# Editing a minibinder against TerB

The target is the tellurite resistance protein TerB from Cyanobacteriota, possibly a single domain of it. The site is a mostly helical surface, with hydrophobic side chains bordered by charged ones.

Target: MNLELNSAQAFMALGIAIISADGRCTSEETETLLKLFKTFKLMTCSSEEECEQNWESIFNTTFDKLKKAFPKRQMSFSEAHLDILLPIVERSVPAESHEALFHFAVAIAVSDGLDAREKVILDRLQKDFKIQLTDDYQVLLETANVAVGRVC

Starting binder: SMLEMVDENMRMYERLMEKFKGDEELARILRKLKKLLEKQRKTAEELTALMEAAEKAGGDADPEYVNYLFQQHMILTFIIQAAGFILSRLQ

Backbone model:
């Protein structure tokens, strides 16, 4: 596996993996990722033009790397994909930023309509990165659990 | 601004609390989330005050404490908005 990521690319790679099982992103999903990248200050945004340039560079570079690493015949985003991707993301993001990475992943999953696949990714991320959840975060998990129980 | 975002979140949760007024389980969760909104407001107010004081003095606020408050604000913002989106999609 020849997948090397810097920290911003690791956030992006995880975001792309959450919103697309096959590594393709719609314009709506891409816009959501952009909003979250700005919110988490994952790129330099001294001007709107700089924001757009940095975003496009990070997104396109990361998207191309993921396409090469996860070929089309592995289109479903599976536990096998997570076994490869998550260790790379873990070492590419400083340990003190792993909690922020988890919150970023949750924000993406919720904004795209939380489903079972996304919940598996979040559970793996929390477990594999040993994220200690604050009392405040427990309220979000309680909300998600109640909401899932109400789907008919 | 951070405080404008807090006000928008407060308005969203006021609508959610009215929508789920007769649902005891969701009302309980919404009361917990409202407490997080108050915490978000306090964090944003303190961060804003520190940045304004540093600007007037011509120096920087304590960077470790400012970073701590910023991280807390980011965490609370995402929890509040994520829970709000989840609840907004319920019948």
């Amino acid at each position: 596996m020849n997948l090397e990521l810097n920290s911003a690319q690791a956030f992006m790679a995880l975001g792309i993996a959450i919103i697309s099982a096959d590594g393709r992103c719609t314009s709506e999903e891409t816009e959501t990722l952009l909003k979250l990248f700005k919110t988490f200050k994952l790129m330099t945004c001294s001007s709107e033009e700089e924001c757009e340039q940095n975003w496009e560079s990070i997104f396109n570079t990361t998207f191309d790397k993921l396409k090469k690493a996860f070929p089309k015949r592995q289109m479903s985003f599976s536990e096998a994909h997570l076994d490869i991707l998550l260790p790379i993301v873990e070492r590419s993001v400083p340990a003190e930023s792993h909690e922020a990475l988890f919150h970023f992943a949750v924000a993406i999953a919720v904004s795209d309509g939380l489903d079972a696949r996304e919940k598996v990714i979040l559970d793996r991320l929390q477990k594999d990165f040993k994220i200690q959840l604050t009392d405040d975060y427990q309220v979000l998990l309680e909300t998600a659990n109640v909401a899932v129980g109400r789907v008919c | 601004s951070m405080l404008e975002m807090v006000d928008e979140n407060m308005r969203m949760y006021e609508r959610l609390m009215e929508k789920f007024k007769g649902d005891e389980e969701l009302a309980r969760i919404l009361r917990k989330l409202k407490k997080l909104l108050e915490k978000q407001r306090k964090t944003a107010e303190e961060l804003t005050a520190l940045m304004e004081a540093a600007e007037k003095a011509g120096g920087d606020a304590d960077p470790e404490y400012v970073n701590y408050l910023f991280q807390q604000h980011m965490i609370l913002t995402f929890i509040i908005q994520a829970a709000g989106f989840i609840l907004s999609r319920l019948q």

This 91-residue binder meets the target mainly through its second and third helices. All structures and binding changes here are computed, and none has been checked by measurement. Each variant is made from the best design so far, called the template, and compared with it.

## F78D and I79V

Statement: F78D with I79V would impair predicted recognition of the target. True?

Prediction: True, recognition would be greatly impaired.

On the template's third helix, F78 packs against target F40 and H103, and I79 against target D136 and Y137. The variant has no reliable pose. Putting a charge where a ring meets a hydrophobic surface is a plausible cause, though the edits are not separated. Neither is kept.

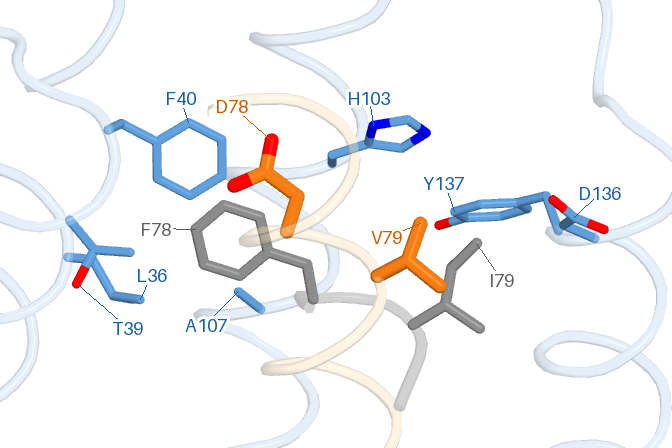
F78D and I79V laid onto the earlier pose near target F40, H103, D136 and Y137, with old side chains gray, new ones orange and target residues blue. The close-ups each come from a single predicted structure, whose polar contacts are dashed; only those that persist from model to model count as bonds in the text.

## I79K and Q81L

Following I79K and Q81L, how does the binder compare with the template in modelled binding?

Prediction: It binds far better.

Where I79 only packed, K79 forms a salt bridge with target D136, hydrogen-bonds to target T134 and lies against target H103. Q81 had no steady contact, whereas L81 packs on target L36. Binder F70 and Q71 also gain contacts, while a few others lapse. Charge pairing and added hydrophobic contact may both help, and this variant becomes the template.

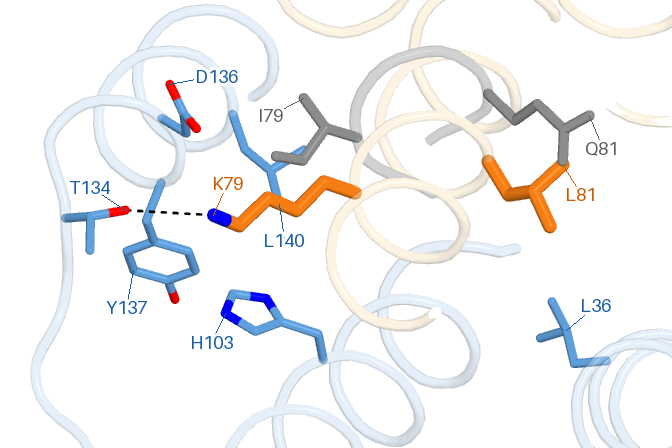
I79K and Q81L with target L36, H103, T134 and D136.

## F78Y

What effect does F78Y have on predicted affinity?

Prediction: Affinity decreases sharply.

F78 sits against target F40, H103 and F104. Tyrosine keeps F40 and H103 but touches target A100 in place of F104, and binder F70 and Q71 lose contacts with target M43 and S97. The added hydroxyl probably fits poorly in this largely nonpolar pocket and shifts the helix. Phenylalanine stays.

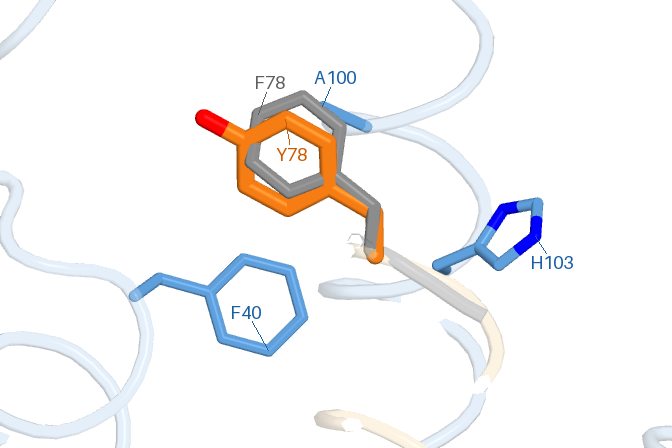
F78Y with target F40, A100 and H103, the old binder laid onto the new pose.

## F85V

What is the impact of F85V on computed binding strength?

Prediction: Binding strength is essentially unaffected.

On the third helix, F85 packs against target T32, L36 and S111, while the shorter valine only grazes target T32 and K35. Contacts around target M43 and T44 rearrange, with both gains and losses. The ring appears dispensable despite its packing, but the edit offers no gain and is dropped.

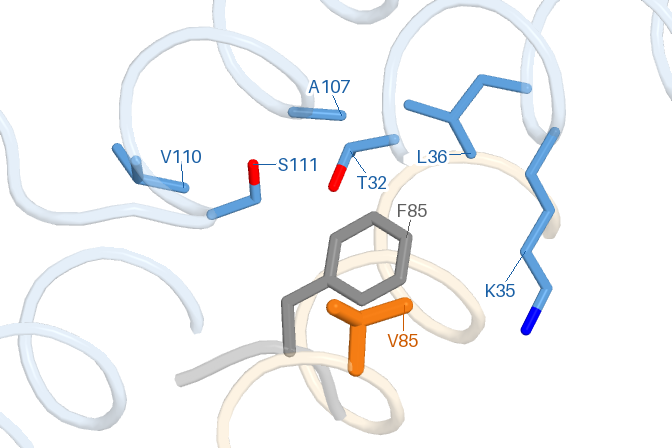
F85V with target T32, K35, L36 and S111.

## K32R

Is K32R expected to enhance or reduce affinity?

Prediction: It is expected to enhance affinity.

On the second helix, K32 packs on target V139 and pairs with target E142. R32 instead packs against target D136 and forms a salt bridge with it. Arginine's longer reach and broad charged group may suit this acidic stretch. The edit joins the template.

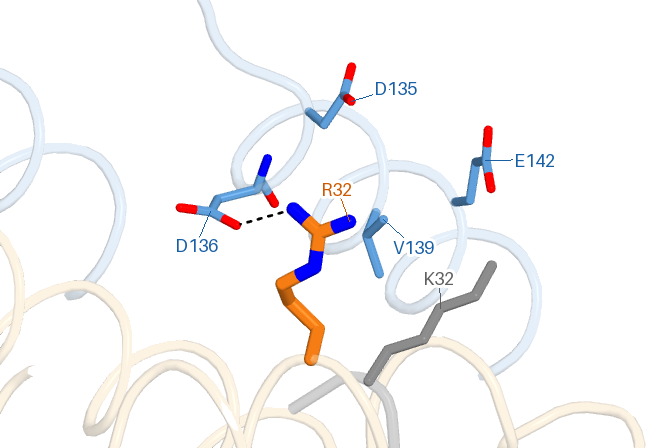
K32R with target D136, V139 and E142.

## R89M

In which direction does predicted affinity move with R89M?

Prediction: Steeply downward.

Near the end of the third helix, R89 rests against target D112, in a loop-side corner of the site. Methionine only brushes target V110, D112 and G113, and new contacts on the binder's second helix do not compensate. Losing a positive charge beside an aspartate is the likely cost. Arginine stays.

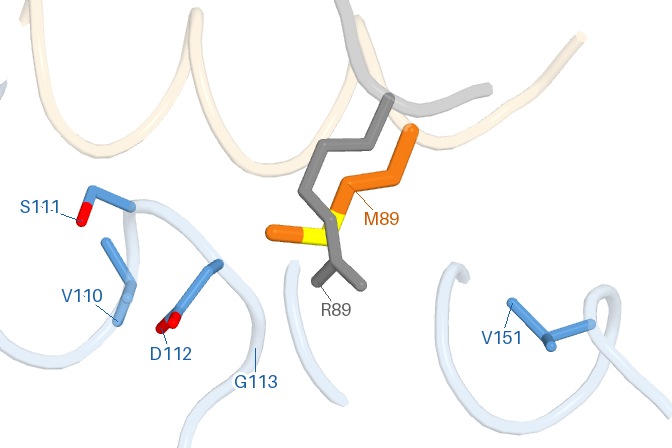
R89M with target V110, D112 and G113.

## L3S and I29A

Statement: L3S with I29A would impair predicted recognition of the target. True?

Prediction: Not true; recognition would improve.

Position 3, on the first helix, has no steady target contact before or after. I29 packs on target V139 and T143, whereas A29 packs on target T143 and V146 and makes a backbone hydrogen bond to T143. Binder F20 and L26 gain contacts with target R150 and V146 respectively, and R32 pairs with target E142, though K79 stops packing on target D136.

A smaller side chain may let the second helix settle closer, but a contribution from L3S cannot be excluded. Both edits are carried forward.

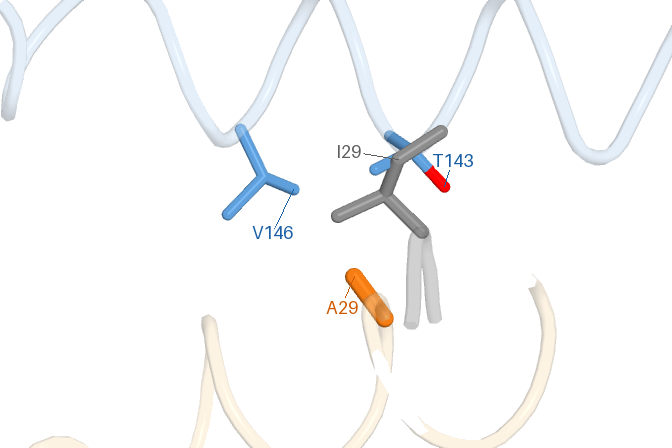
I29A with target T143 and V146, the old binder laid onto the new pose.

## L26G and R89V

Following L26G and R89V, how does the binder compare with the template in modelled binding?

Prediction: It binds far worse.

L26 packs on target V146 and R150. R89 now hydrogen-bonds to the backbone of target S111 and touches target D112, G113 and V151. No dependable pose emerges for the variant. Glycine removes packing and can loosen the second helix, while valine lacks arginine's charge and reach. Either could be responsible, and both are discarded.

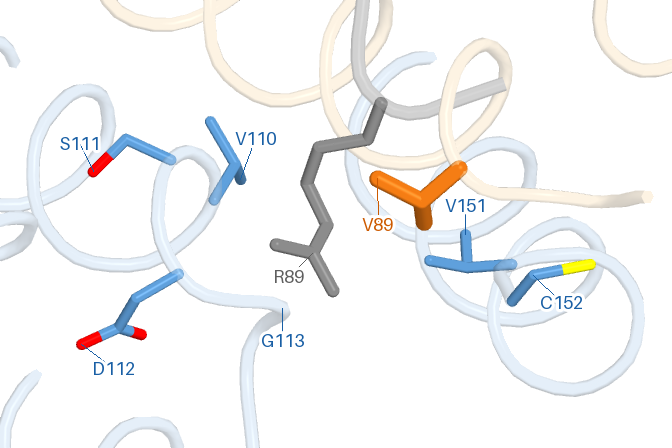
R89V laid onto the earlier pose, with target S111, D112, G113 and V151.

## I86P

What effect does I86P have on predicted affinity?

Prediction: Affinity decreases greatly.

I86 nestles among target V110, L140, T143 and A144. Proline makes no steady contact, and the binder adopts a different pose. Proline lacks the amide hydrogen needed for helical hydrogen bonding, so it probably distorts the third helix as well as emptying a hydrophobic pocket. The template is unchanged.

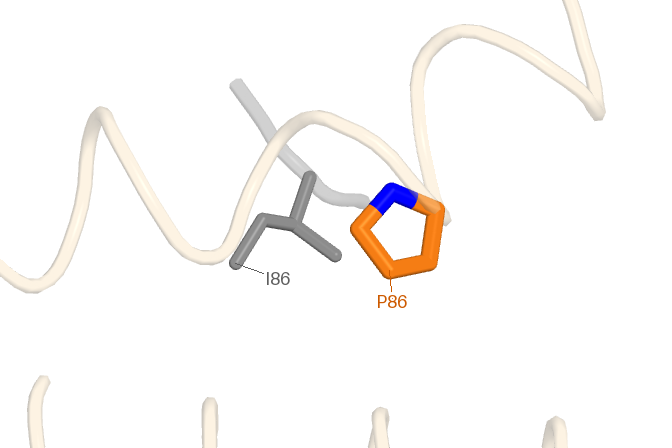
I86P, the old binder laid onto the new pose, with no target residue close enough to draw.

## F20Y and M74T

What is the impact of F20Y with M74T on computed binding strength?

Prediction: Binding strength is about the same.

In the binder's loop, either ring at position 20 packs on target R150. On the third helix, M74 touches target F40, M43 and A100, of which threonine keeps only M43, while binder T77 gains target T39. The extra packing of methionine seems expendable, unless the edits offset each other. Neither is adopted.

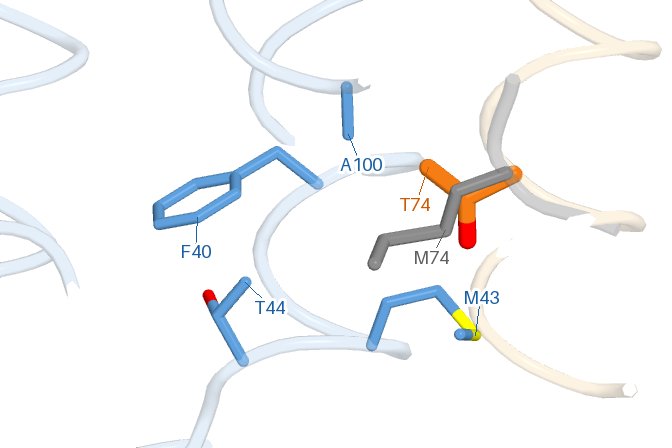
M74T with target F40, M43 and A100.

## F70Q and T77D

Are F70Q and T77D together expected to enhance or reduce affinity?

Prediction: They are expected to do neither.

F70 packs on target M43 and T44, and glutamine retains M43. T77 touches target M43, whereas aspartate touches target T39. Binder Q71 loses target E96, but binder L36 and K79 regain packing. These third-helix positions may be exposed enough to accept polar groups. The template stands.

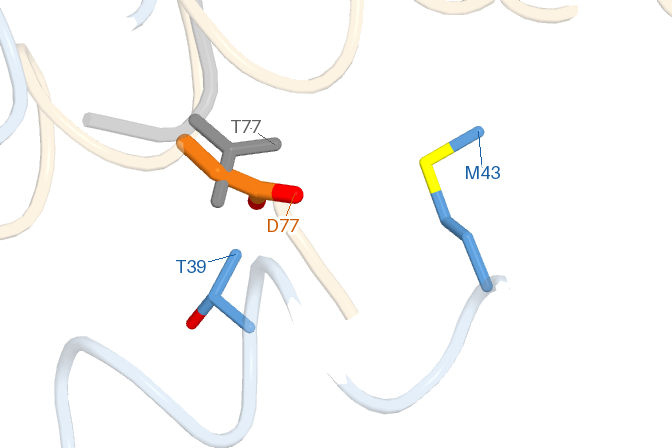
T77D with target T39 and M43.

## D23W and K79L

In which direction does predicted affinity move with D23W and K79L?

Prediction: Far downward.

In the template, loop residue D23 forms a salt bridge with target R150, and K79 packs on target H103. The variant cannot be placed with confidence. Both edits replace a charge with a hydrophobic group near an oppositely charged part of the target, so either may be harmful. Neither is kept.

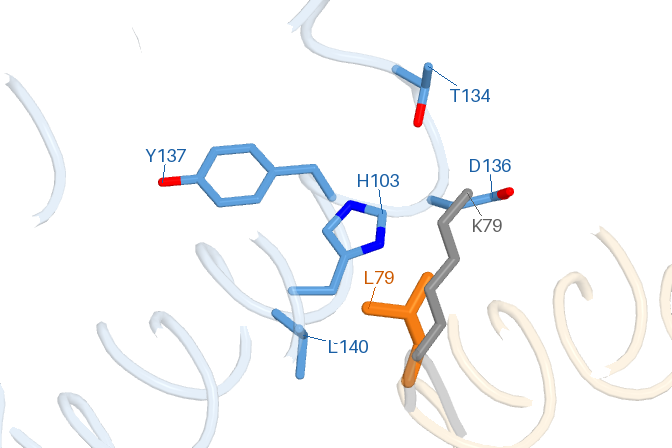
K79L with target H103, T134 and D136.

## R89K

Statement: R89K would impair predicted recognition of the target. True?

Prediction: Not true; recognition stays steady.

Lysine keeps the contact with target V151 but gives up arginine's packing on target D112 and G113 and its hydrogen bond to the target S111 backbone. Set beside R89M, this suggests that positive charge matters more here than those particular contacts. With nothing gained, arginine remains.

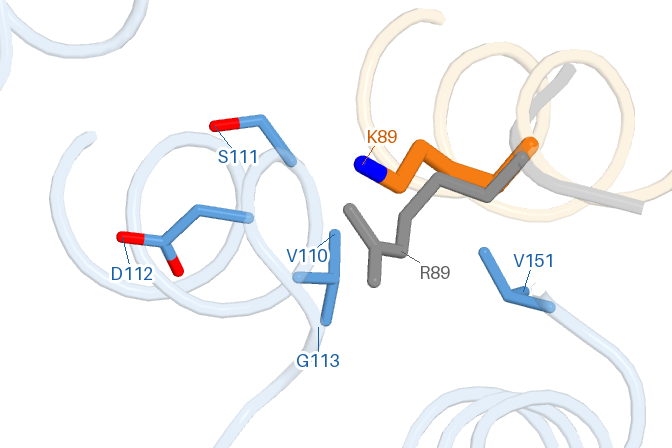
R89K with target S111, D112, G113 and V151.

## L30Q and K79H

Following L30Q and K79H, how does the binder compare with the template in modelled binding?

Prediction: It binds much worse.

On the second helix, L30 only skims target T143, and glutamine has no steady contact. H79 keeps lysine's packing on target H103 and adds target D136 and L140, yet binder F20 and A29 lose their packing. Histidine is mostly uncharged and may complement D136 poorly, or glutamine may disturb the binder's own core. The pair is dropped.

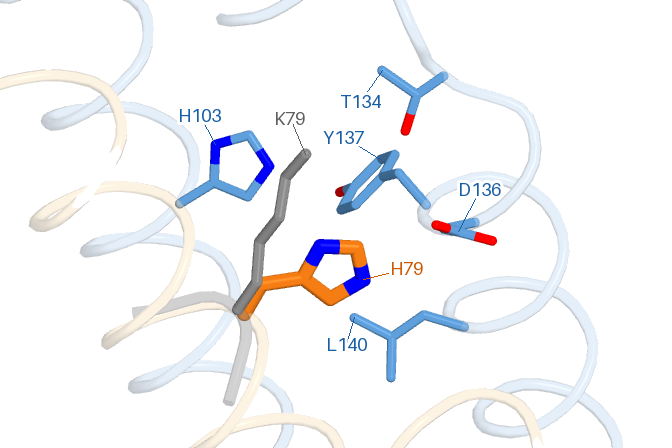
K79H with target H103, D136 and L140.

## I75L

What effect does I75L have on predicted affinity?

Prediction: There is no discernible effect.

Both isomers pack against target E99, A100 and H103 from the third helix. Binder L36 and K79 pick up contacts with target V139 and D136 respectively, to no evident benefit. This spot seems indifferent to where the side chain branches, and isoleucine stays.

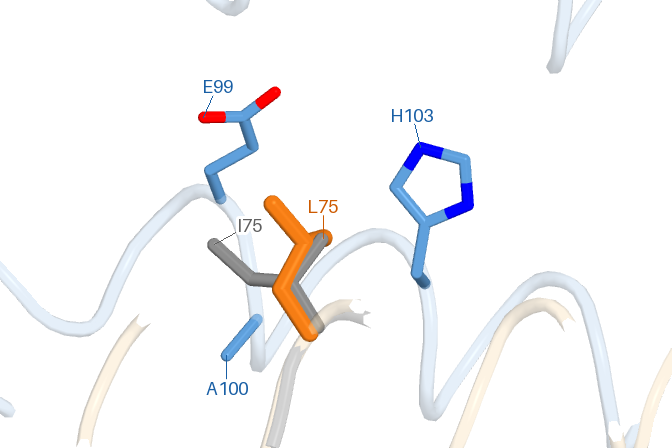
I75L with target E99, A100 and H103.

## The resulting design

The best design carries L3S, I29A, K32R, I79K and Q81L. It has a confidently modelled interface and is predicted to bind far better than the starting binder.

Final binder: SMSEMVDENMRMYERLMEKFKGDEELARALRRLKKLLEKQRKTAEELTALMEAAEKAGGDADPEYVNYLFQQHMILTFKILAAGFILSRLQ

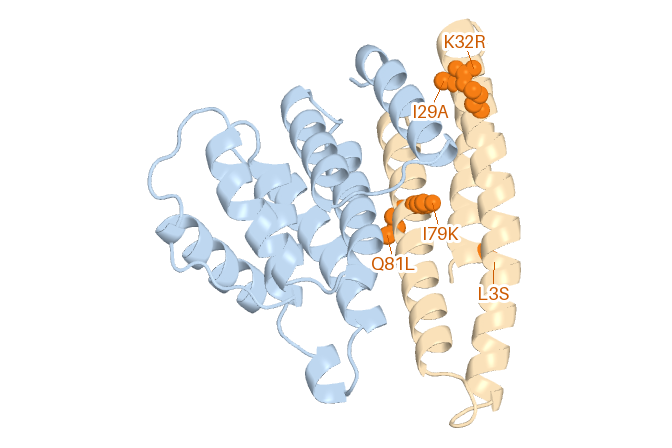
The final complex, target pale blue and binder pale orange, with side chains that differ from the start as orange spheres.

## What this target wants

The predictions favor a hydrophobic face on an unbroken third helix, with binder F78 against target F40, H103 and F104, and I86 among target V110, L140 and A144. Leucine at binder position 81 and a small residue at 29 also look useful, although each arrived with another edit.

Around that face, they favor complementary charges: arginine at binder position 32 for target D136 and E142, and arginine or lysine at 89 near target D112. Paired edits lend less direct support to binder K79 near target H103 and D136, and to binder D23 and L26 beside target R150.

Binder positions 20, 70, 74, 75, 77 and 85 appear tolerant of the substitutions tried. The changes to avoid are a polar group at 78, proline at 86 and loss of the positive charge at 89 and probably at 79.